The target was a bacterial antibiotic biosynthesis monooxygenase.

Target sequence: MLVLVVSLKVKSEMRAKFLEAAEDDSTCSVRDEPGCLRFDVVQDQADPNHFFFYEVYRDEAALEAHRKTPHYPRWRQAAEVCLAEPSQVTRSVSVFPRAYR

Starting nanobody (VHH), numbered sequentially along the chain: QVQLVESGGGLVQAGGSLRLSCAASGFTFPIDAMAWYRQAPGKEREWVAAIYLFLGLPKYADSVKGRFTISRDNAKNTVYLQMNSLKPEDTAVYYCYVQTFRDYWGQGTQVTVSA

Modelled complex:
Amino acid sequence: MLVLVVSLKVKSEMRAKFLEAAEDDSTCSVRDEPGCLRFDVVQDQADPNHFFFYEVYRDEAALEAHRKTPHYPRWRQAAEVCLAEPSQVTRSVSVFPRAYR
Amino acid sequence: QVQLVESGGGLVQAGGSLRLSCAASGFTFPIDAMAWYRQAPGKEREWVAAIYLFLGLPKYADSVKGRFTISRDNAKNTVYLQMNSLKPEDTAVYYCYVQTFRDYWGQGTQVTVSA
């Protein structure tokens, strides 16, 4: 599985709008993309404006399909407005669990 | 092959100006953002400026607002940082950063601002 581990720092005043867009992206990706297996949004307990996305895709083609969805432009626009600085993306491969559900 | 080629660093007196360039090539995914970060000796790398490629809005760290301008040339896939009114605290290695579904970093170019 192809995994994106994303670190996101949010403008304090934009946190609510960020969370609306993150919920939209997470919910639509899992619901509407057969190749998106997981899209977790978590908050750093030490910094309420620091978040992580944990995104799991079946393969490279699934990640390309994600970029072409109607909800991806909505996320892109919200990220440009809400992020304090560019997000940091670690591209990974899954090791465990051996099978996703 | 992905390549980020930075240029334009150097030694300048306080109050002076420099223009940094970063030419990006070899990307197989659309670029999401281009940015500059800097790292002074003994300090953590810090964000300086970014330009996002969806709306094209430039963004700046508070410490450089009004003095630095980020811009891009789409035909050459190149990002620039115009640095005016330079201060000794701007002395750092400046890194080009390009984001797709993965982070890409340049090797850095030294900027030294003498009092």

All structures and outcomes here came from computational prediction, not from an assay.

## Trial 1: R102G

As far as predicted binding went, R102G was beneficial. Arg102 in the binder's CDR3 had rested against target Arg91, bringing positive charges together. Glycine only grazed target Val89, while binder Phe29 gained contact with target Leu63. Relief of charge repulsion probably helped, and this design became the parent for the next trial.

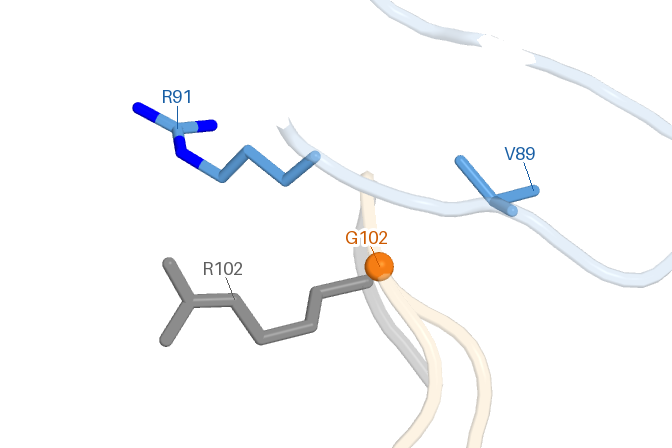
R102G beside target Val89 and Arg91, with the old side chain gray, the new one orange and target residues blue. Here and below, any dashes link polar atoms that lie close in one sampled model; some don't hold up in repeat predictions, and the text doesn't count them.

## Trial 2: D32L+F54W

D32L+F54W on the binder took predicted binding down against the parent. In CDR1, Asp32 had formed salt bridges with target Arg67 and Arg76; leucine offered packing and a backbone hydrogen bond to Arg76 instead. Binder Pro30 also lost its backbone hydrogen bond to target Arg67. In CDR2, Trp54 covered target Pro73, Arg76 and Gln77 as phenylalanine had, so suspicion fell on Leu32, although it was not isolated.

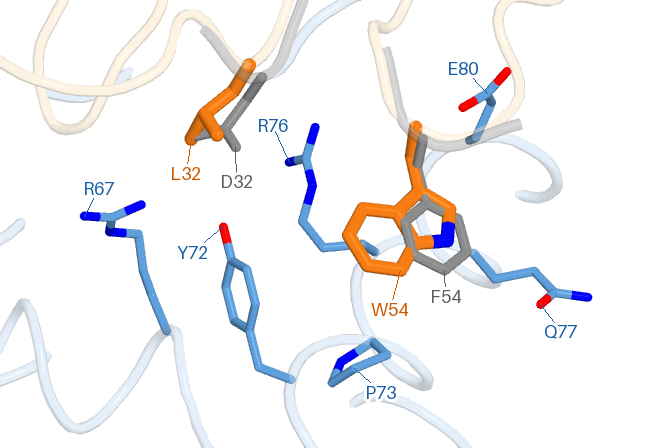
D32L+F54W with target Arg67, Pro73, Arg76 and Gln77.

## Trial 3: L53M+G102R

When the binder carried L53M+G102R, its predicted affinity fell. CDR2 residue 53 only brushed target Arg76, whether leucine or methionine. The restored Arg102 again lay against target Arg91, and binder Phe101 lost contact with target Tyr72. Given trial 1, the arginine was the likelier cause.

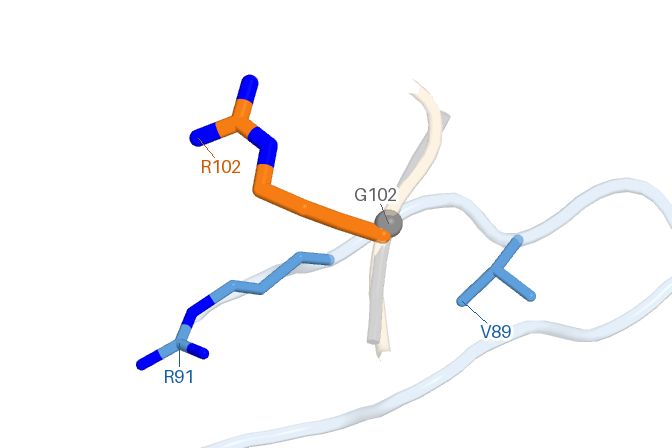
G102R near target Val89 and Arg91.

## Trial 4: Q99Y

For predicted binding, Q99Y was strongly detrimental. Gln99 in CDR3 had hydrogen-bonded to the backbone and side chain of target Ser87 and leaned on Val89. The variant could not be placed reliably on the target, so its contacts were unknown. A bulky ring may not have fitted where the slender amide had.

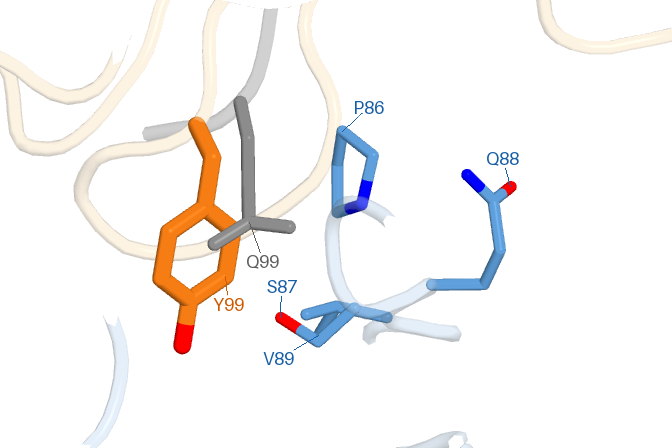
Q99Y with target Pro86, Ser87, Gln88 and Val89.

## Trial 5: D103S

D103S sent predicted binding sharply up from the parent. Serine kept this CDR3 position's hydrogen bonds to the backbone of target Val89 but shed aspartate's packing against Gln88 and Val89. Binder Tyr37 gained a hydrogen bond to target Glu85 and binder Tyr97 settled against target Gln88, although binder Gln99 lost its bond to the target's Ser87 backbone. A small, neutral side chain plausibly cost less to bury beside this strand than a carboxylate. The mutation was carried forward.

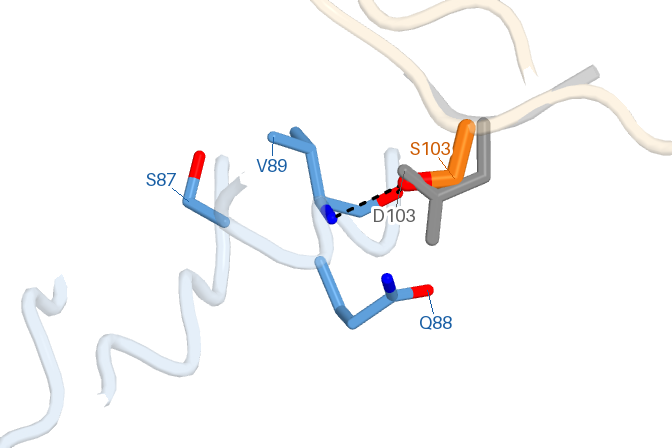
D103S beside target Ser87, Gln88 and Val89.

## Trial 6: D32I+Y52F

With D32I+Y52F, the binder's predicted affinity rose. Ile32 traded the salt bridges to target Arg67 and Arg76 for packing against Arg76. In CDR2, Phe52 kept tyrosine's contact with target Glu80 and added Leu83 and Pro86, nonpolar neighbors that may have suited a ring without a hydroxyl. Binder Ala33 also reached target Pro86. Neither mutation could be credited alone, and both entered the parent.

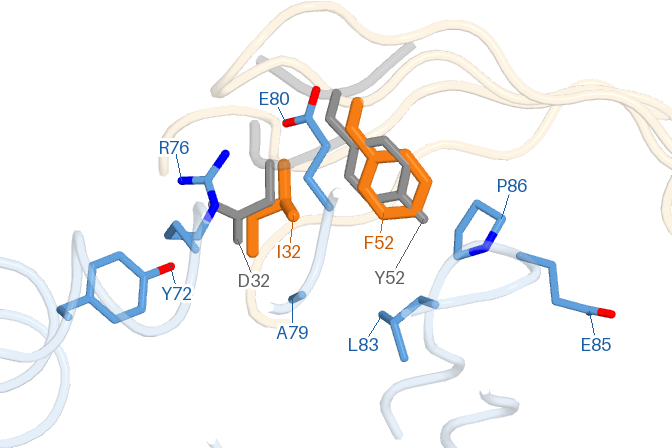
D32I+Y52F with target Arg76, Glu80, Leu83 and Pro86.

## Trial 7: F101N+S103N

In terms of modelled binding, F101N+S103N was highly detrimental. Phe101 in CDR3 had nestled among target Leu4, Leu63, His66, Arg67 and Tyr72; asparagine retained only the backbone hydrogen bond to target Arg91. Binder Phe29, Pro30 and Ala33 lost packing too. Asn103, by contrast, added a hydrogen bond to target Gln88 and packing along that strand. Emptying the largely hydrophobic pocket seemed the main cost, though the mutations were not separated.

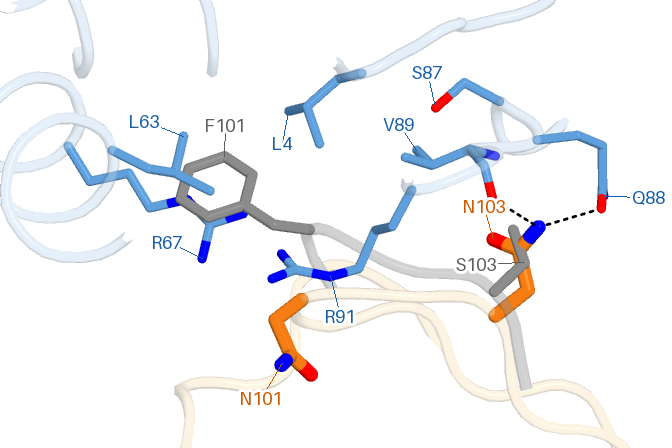
F101N+S103N among target Leu4, Leu63, Arg67, Gln88, Val89 and Arg91.

## Trial 8: F52L+L53V

F52L+L53V brought predicted binding below the parent's. Binder Leu52 still met target Glu80 but no longer reached Leu83 or Pro86, while residue 53 stayed at the margin of the interface. The lost reach of the aromatic ring was the more plausible explanation.

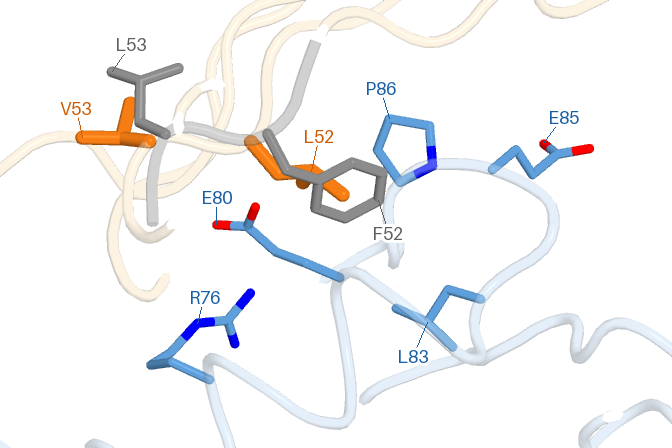
F52L+L53V with target Arg76, Glu80, Leu83 and Pro86.

## Trial 9: T100L

When the binder carried T100L, its computed affinity dropped. Both threonine and leucine at this CDR3 position merely skimmed target Val89. Neighboring binder Gln99 lost its hydrogen bond to the target's Ser87 backbone, which this parent had regained. The same loss had accompanied a gain in trial 5, so the contacts did not clearly explain the result.

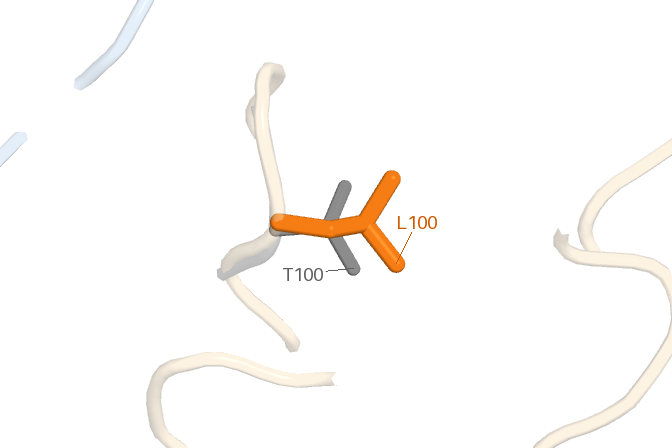
T100L, with no target residue near enough to be drawn.

## Trial 10: F54W

As far as predicted binding went, F54W was neutral, and it was not kept. Either binder ring lay across target Pro73, Arg76 and Gln77, with a backbone hydrogen bond to Glu80. This helix surface apparently accepted a larger aromatic without rewarding it. That pointed further toward D32L as the liability in trial 2, albeit on a different parent.

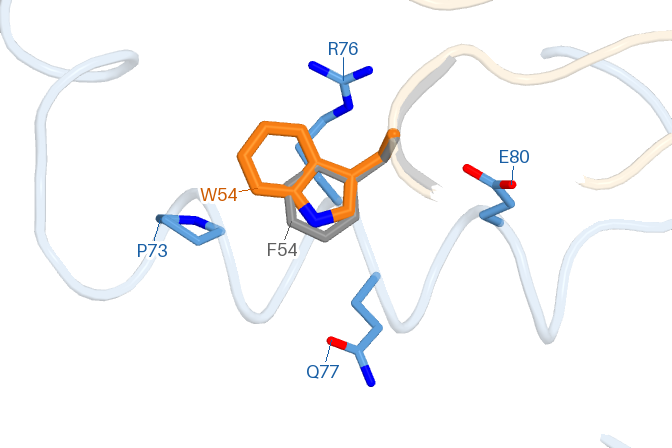
F54W against target Pro73, Arg76, Gln77 and Glu80.

## Trial 11: F29L+F54W

F29L+F54W left predicted binding flat against the parent. Phe29 in CDR1 had rested on target Leu63 and Glu64, whereas leucine made only glancing contact with target Arg91. Binder Trp54 again reproduced phenylalanine's contacts. The packing at position 29 thus appeared dispensable.

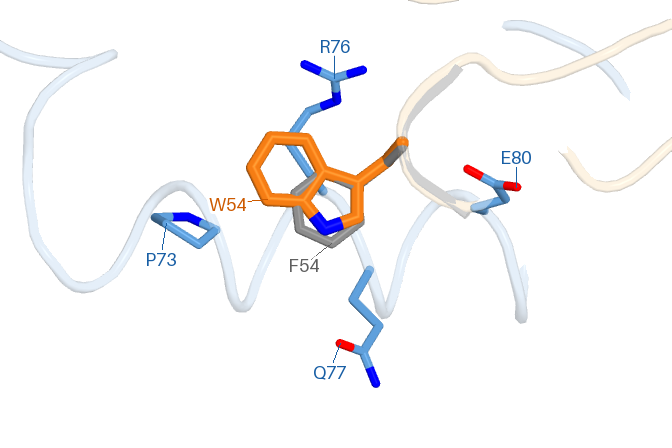
F54W with target Pro73, Arg76, Gln77 and Glu80.

## Trial 12: Y97I

With Y97I, the binder's expected affinity fell. Tyr97 in CDR3 had lain against target Pro86 and Gln88 and hydrogen-bonded to the Ser87 backbone. Isoleucine, shorter and lacking a hydroxyl, scarcely reached Gln88. Binder Ala33 and Phe101 also lost contact with target Pro86 and Leu4, respectively. A new bond from binder Gln99 to target Ser87 evidently did not compensate.

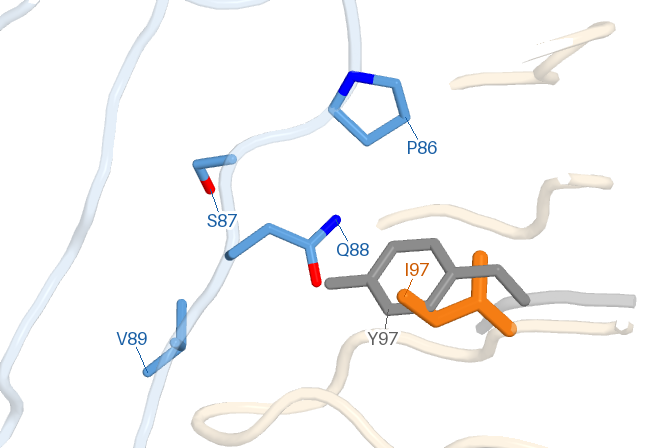
Y97I beside target Pro86, Ser87, Gln88 and Val89.

## Trial 13: F29L

For modelled binding, F29L alone was neutral. As in trial 11, the binder gave up this residue's packing against target Leu63 and Glu64 for a faint touch on Arg91. This suggested that Trp54 had not been masking a penalty there.

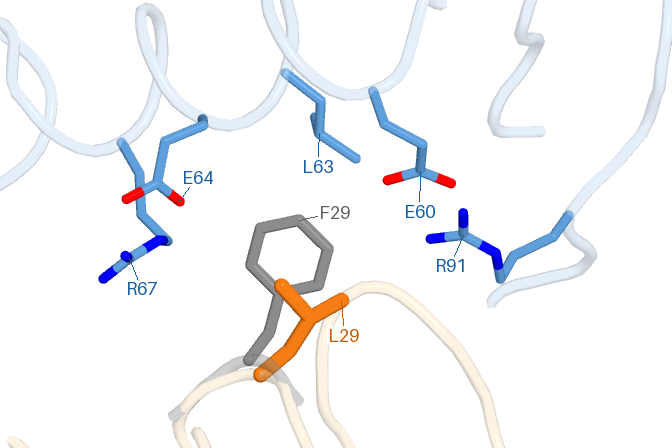
F29L near target Leu63, Glu64 and Arg91.

## Trial 14: K59H

K59H kept predicted binding level with the parent. Lys59 in CDR2 had hydrogen-bonded to the backbones of target Glu80 and Leu83 while sitting near the positive charge of target Lys11. Histidine removed that charge pairing but lost the Leu83 bond, and binder Leu55 slipped off target Gln77. These effects may have cancelled.

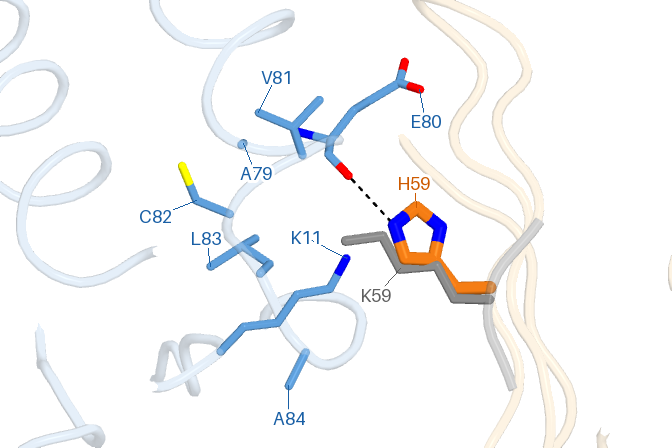
K59H with target Lys11, Glu80 and Leu83.

## Trial 15: L53S

When the binder carried L53S, its predicted affinity held steady. Leucine had hardly engaged target Arg76 and Glu80, whereas serine hydrogen-bonded to Arg76. At the edge of an interface, such a bond may do little more than replace one to water.

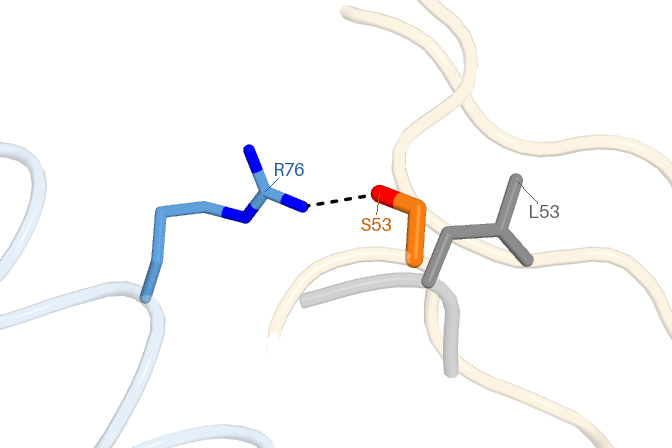
L53S beside target Arg76.

## Trial 16: L55I

As for computed binding, L55I was neutral. This CDR2 residue kept its packing and backbone hydrogen bond with target Glu80 but lost contact with Gln77, and binder Leu57 stopped leaning on target Glu80. The backbone bond, available to either isomer, probably mattered more than side-chain shape.

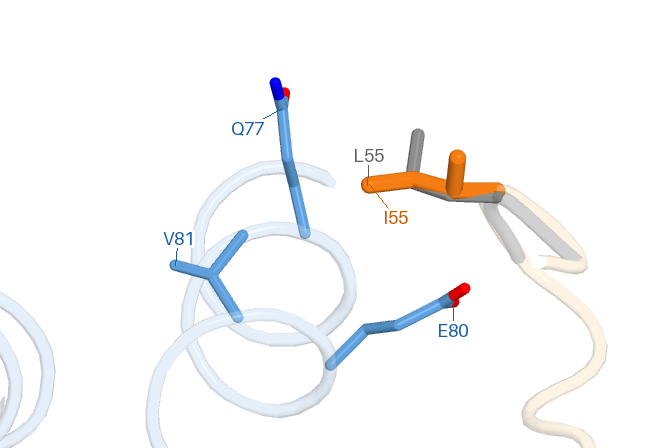
L55I near target Gln77, Glu80 and Val81.

## Trial 17: L57I

L57I on the binder left predicted binding about where the parent's was. Isoleucine lost the packing against target Glu80 but preserved the backbone hydrogen bond, again suggesting that this stretch of CDR2 worked mainly through its main chain.

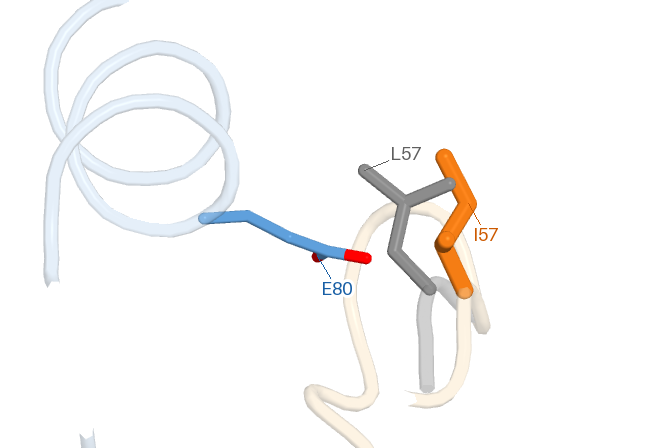
L57I beside target Glu80.

## Trial 18: L55E

With L55E, the binder's modelled affinity held steady. Glutamate lost contact with target Gln77 yet retained the packing and backbone hydrogen bond with Glu80. An acid beside another acid might have been costly, but its flexible side chain perhaps kept the charge in solvent.

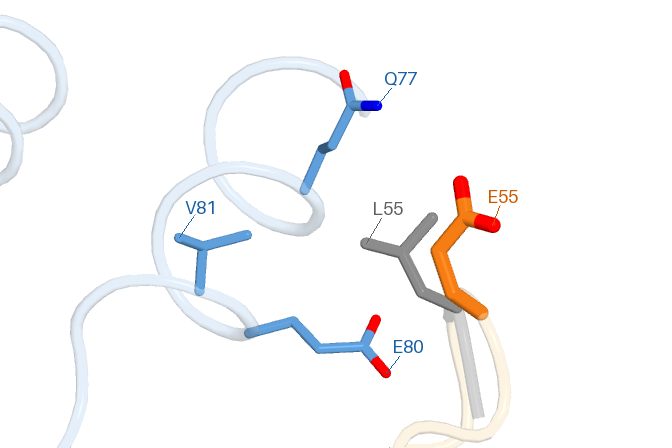
L55E near target Gln77, Glu80 and Val81.

## The best design and what the target favored

The best design came from trial 6 and carried D32I+Y52F+R102G+D103S. Its predicted binding was far better than that of the starting nanobody, and its interface was modelled with confidence.

Final sequence: QVQLVESGGGLVQAGGSLRLSCAASGFTFPIIAMAWYRQAPGKEREWVAAIFLFLGLPKYADSVKGRFTISRDNAKNTVYLQMNSLKPEDTAVYYCYVQTFGSYWGQGTQVTVSA

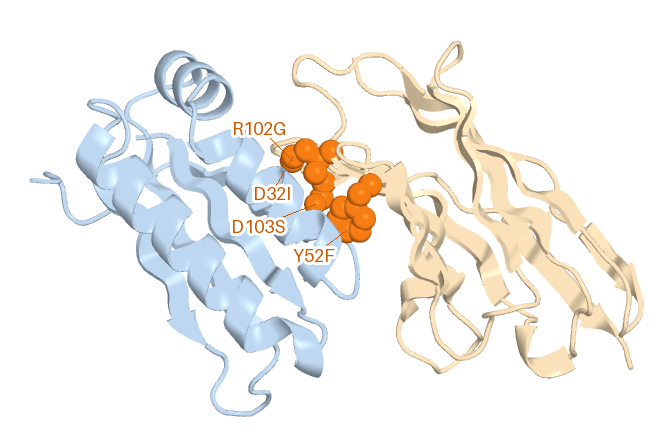
The final complex, with the target pale blue, the binder pale orange and side chains that differ from the start as orange spheres.

The predictions favored a CDR3 with Phe101 in the pocket lined by target Leu4, Leu63, His66, Arg67 and Tyr72, and with Tyr97 and Gln99 combining packing and hydrogen bonds along target Pro86 to Val89. They preferred small, uncharged residues just beyond: Gly102 rather than an arginine facing target Arg91, and Ser103 rather than an aspartate beside target Val89.

Elsewhere on the binder, they favored Ile32 and Phe52 as a pair, the first against target Arg76 and the second reaching target Leu83 and Pro86. Either aromatic tried at 54 served, and the backbone of binder residues 54 to 57 held target Glu80. Framework Tyr37 and Trp47 met the target around Glu85 but were never varied. Binder positions 29, 53, 55, 57 and 59 tolerated the single mutations tried, without gain.

The predictions argued against tyrosine at binder position 99, isoleucine at 97 and leucine at 100. On the less direct evidence of paired mutations, they also disfavored leucine at 32 and removing the ring at 52 or 101.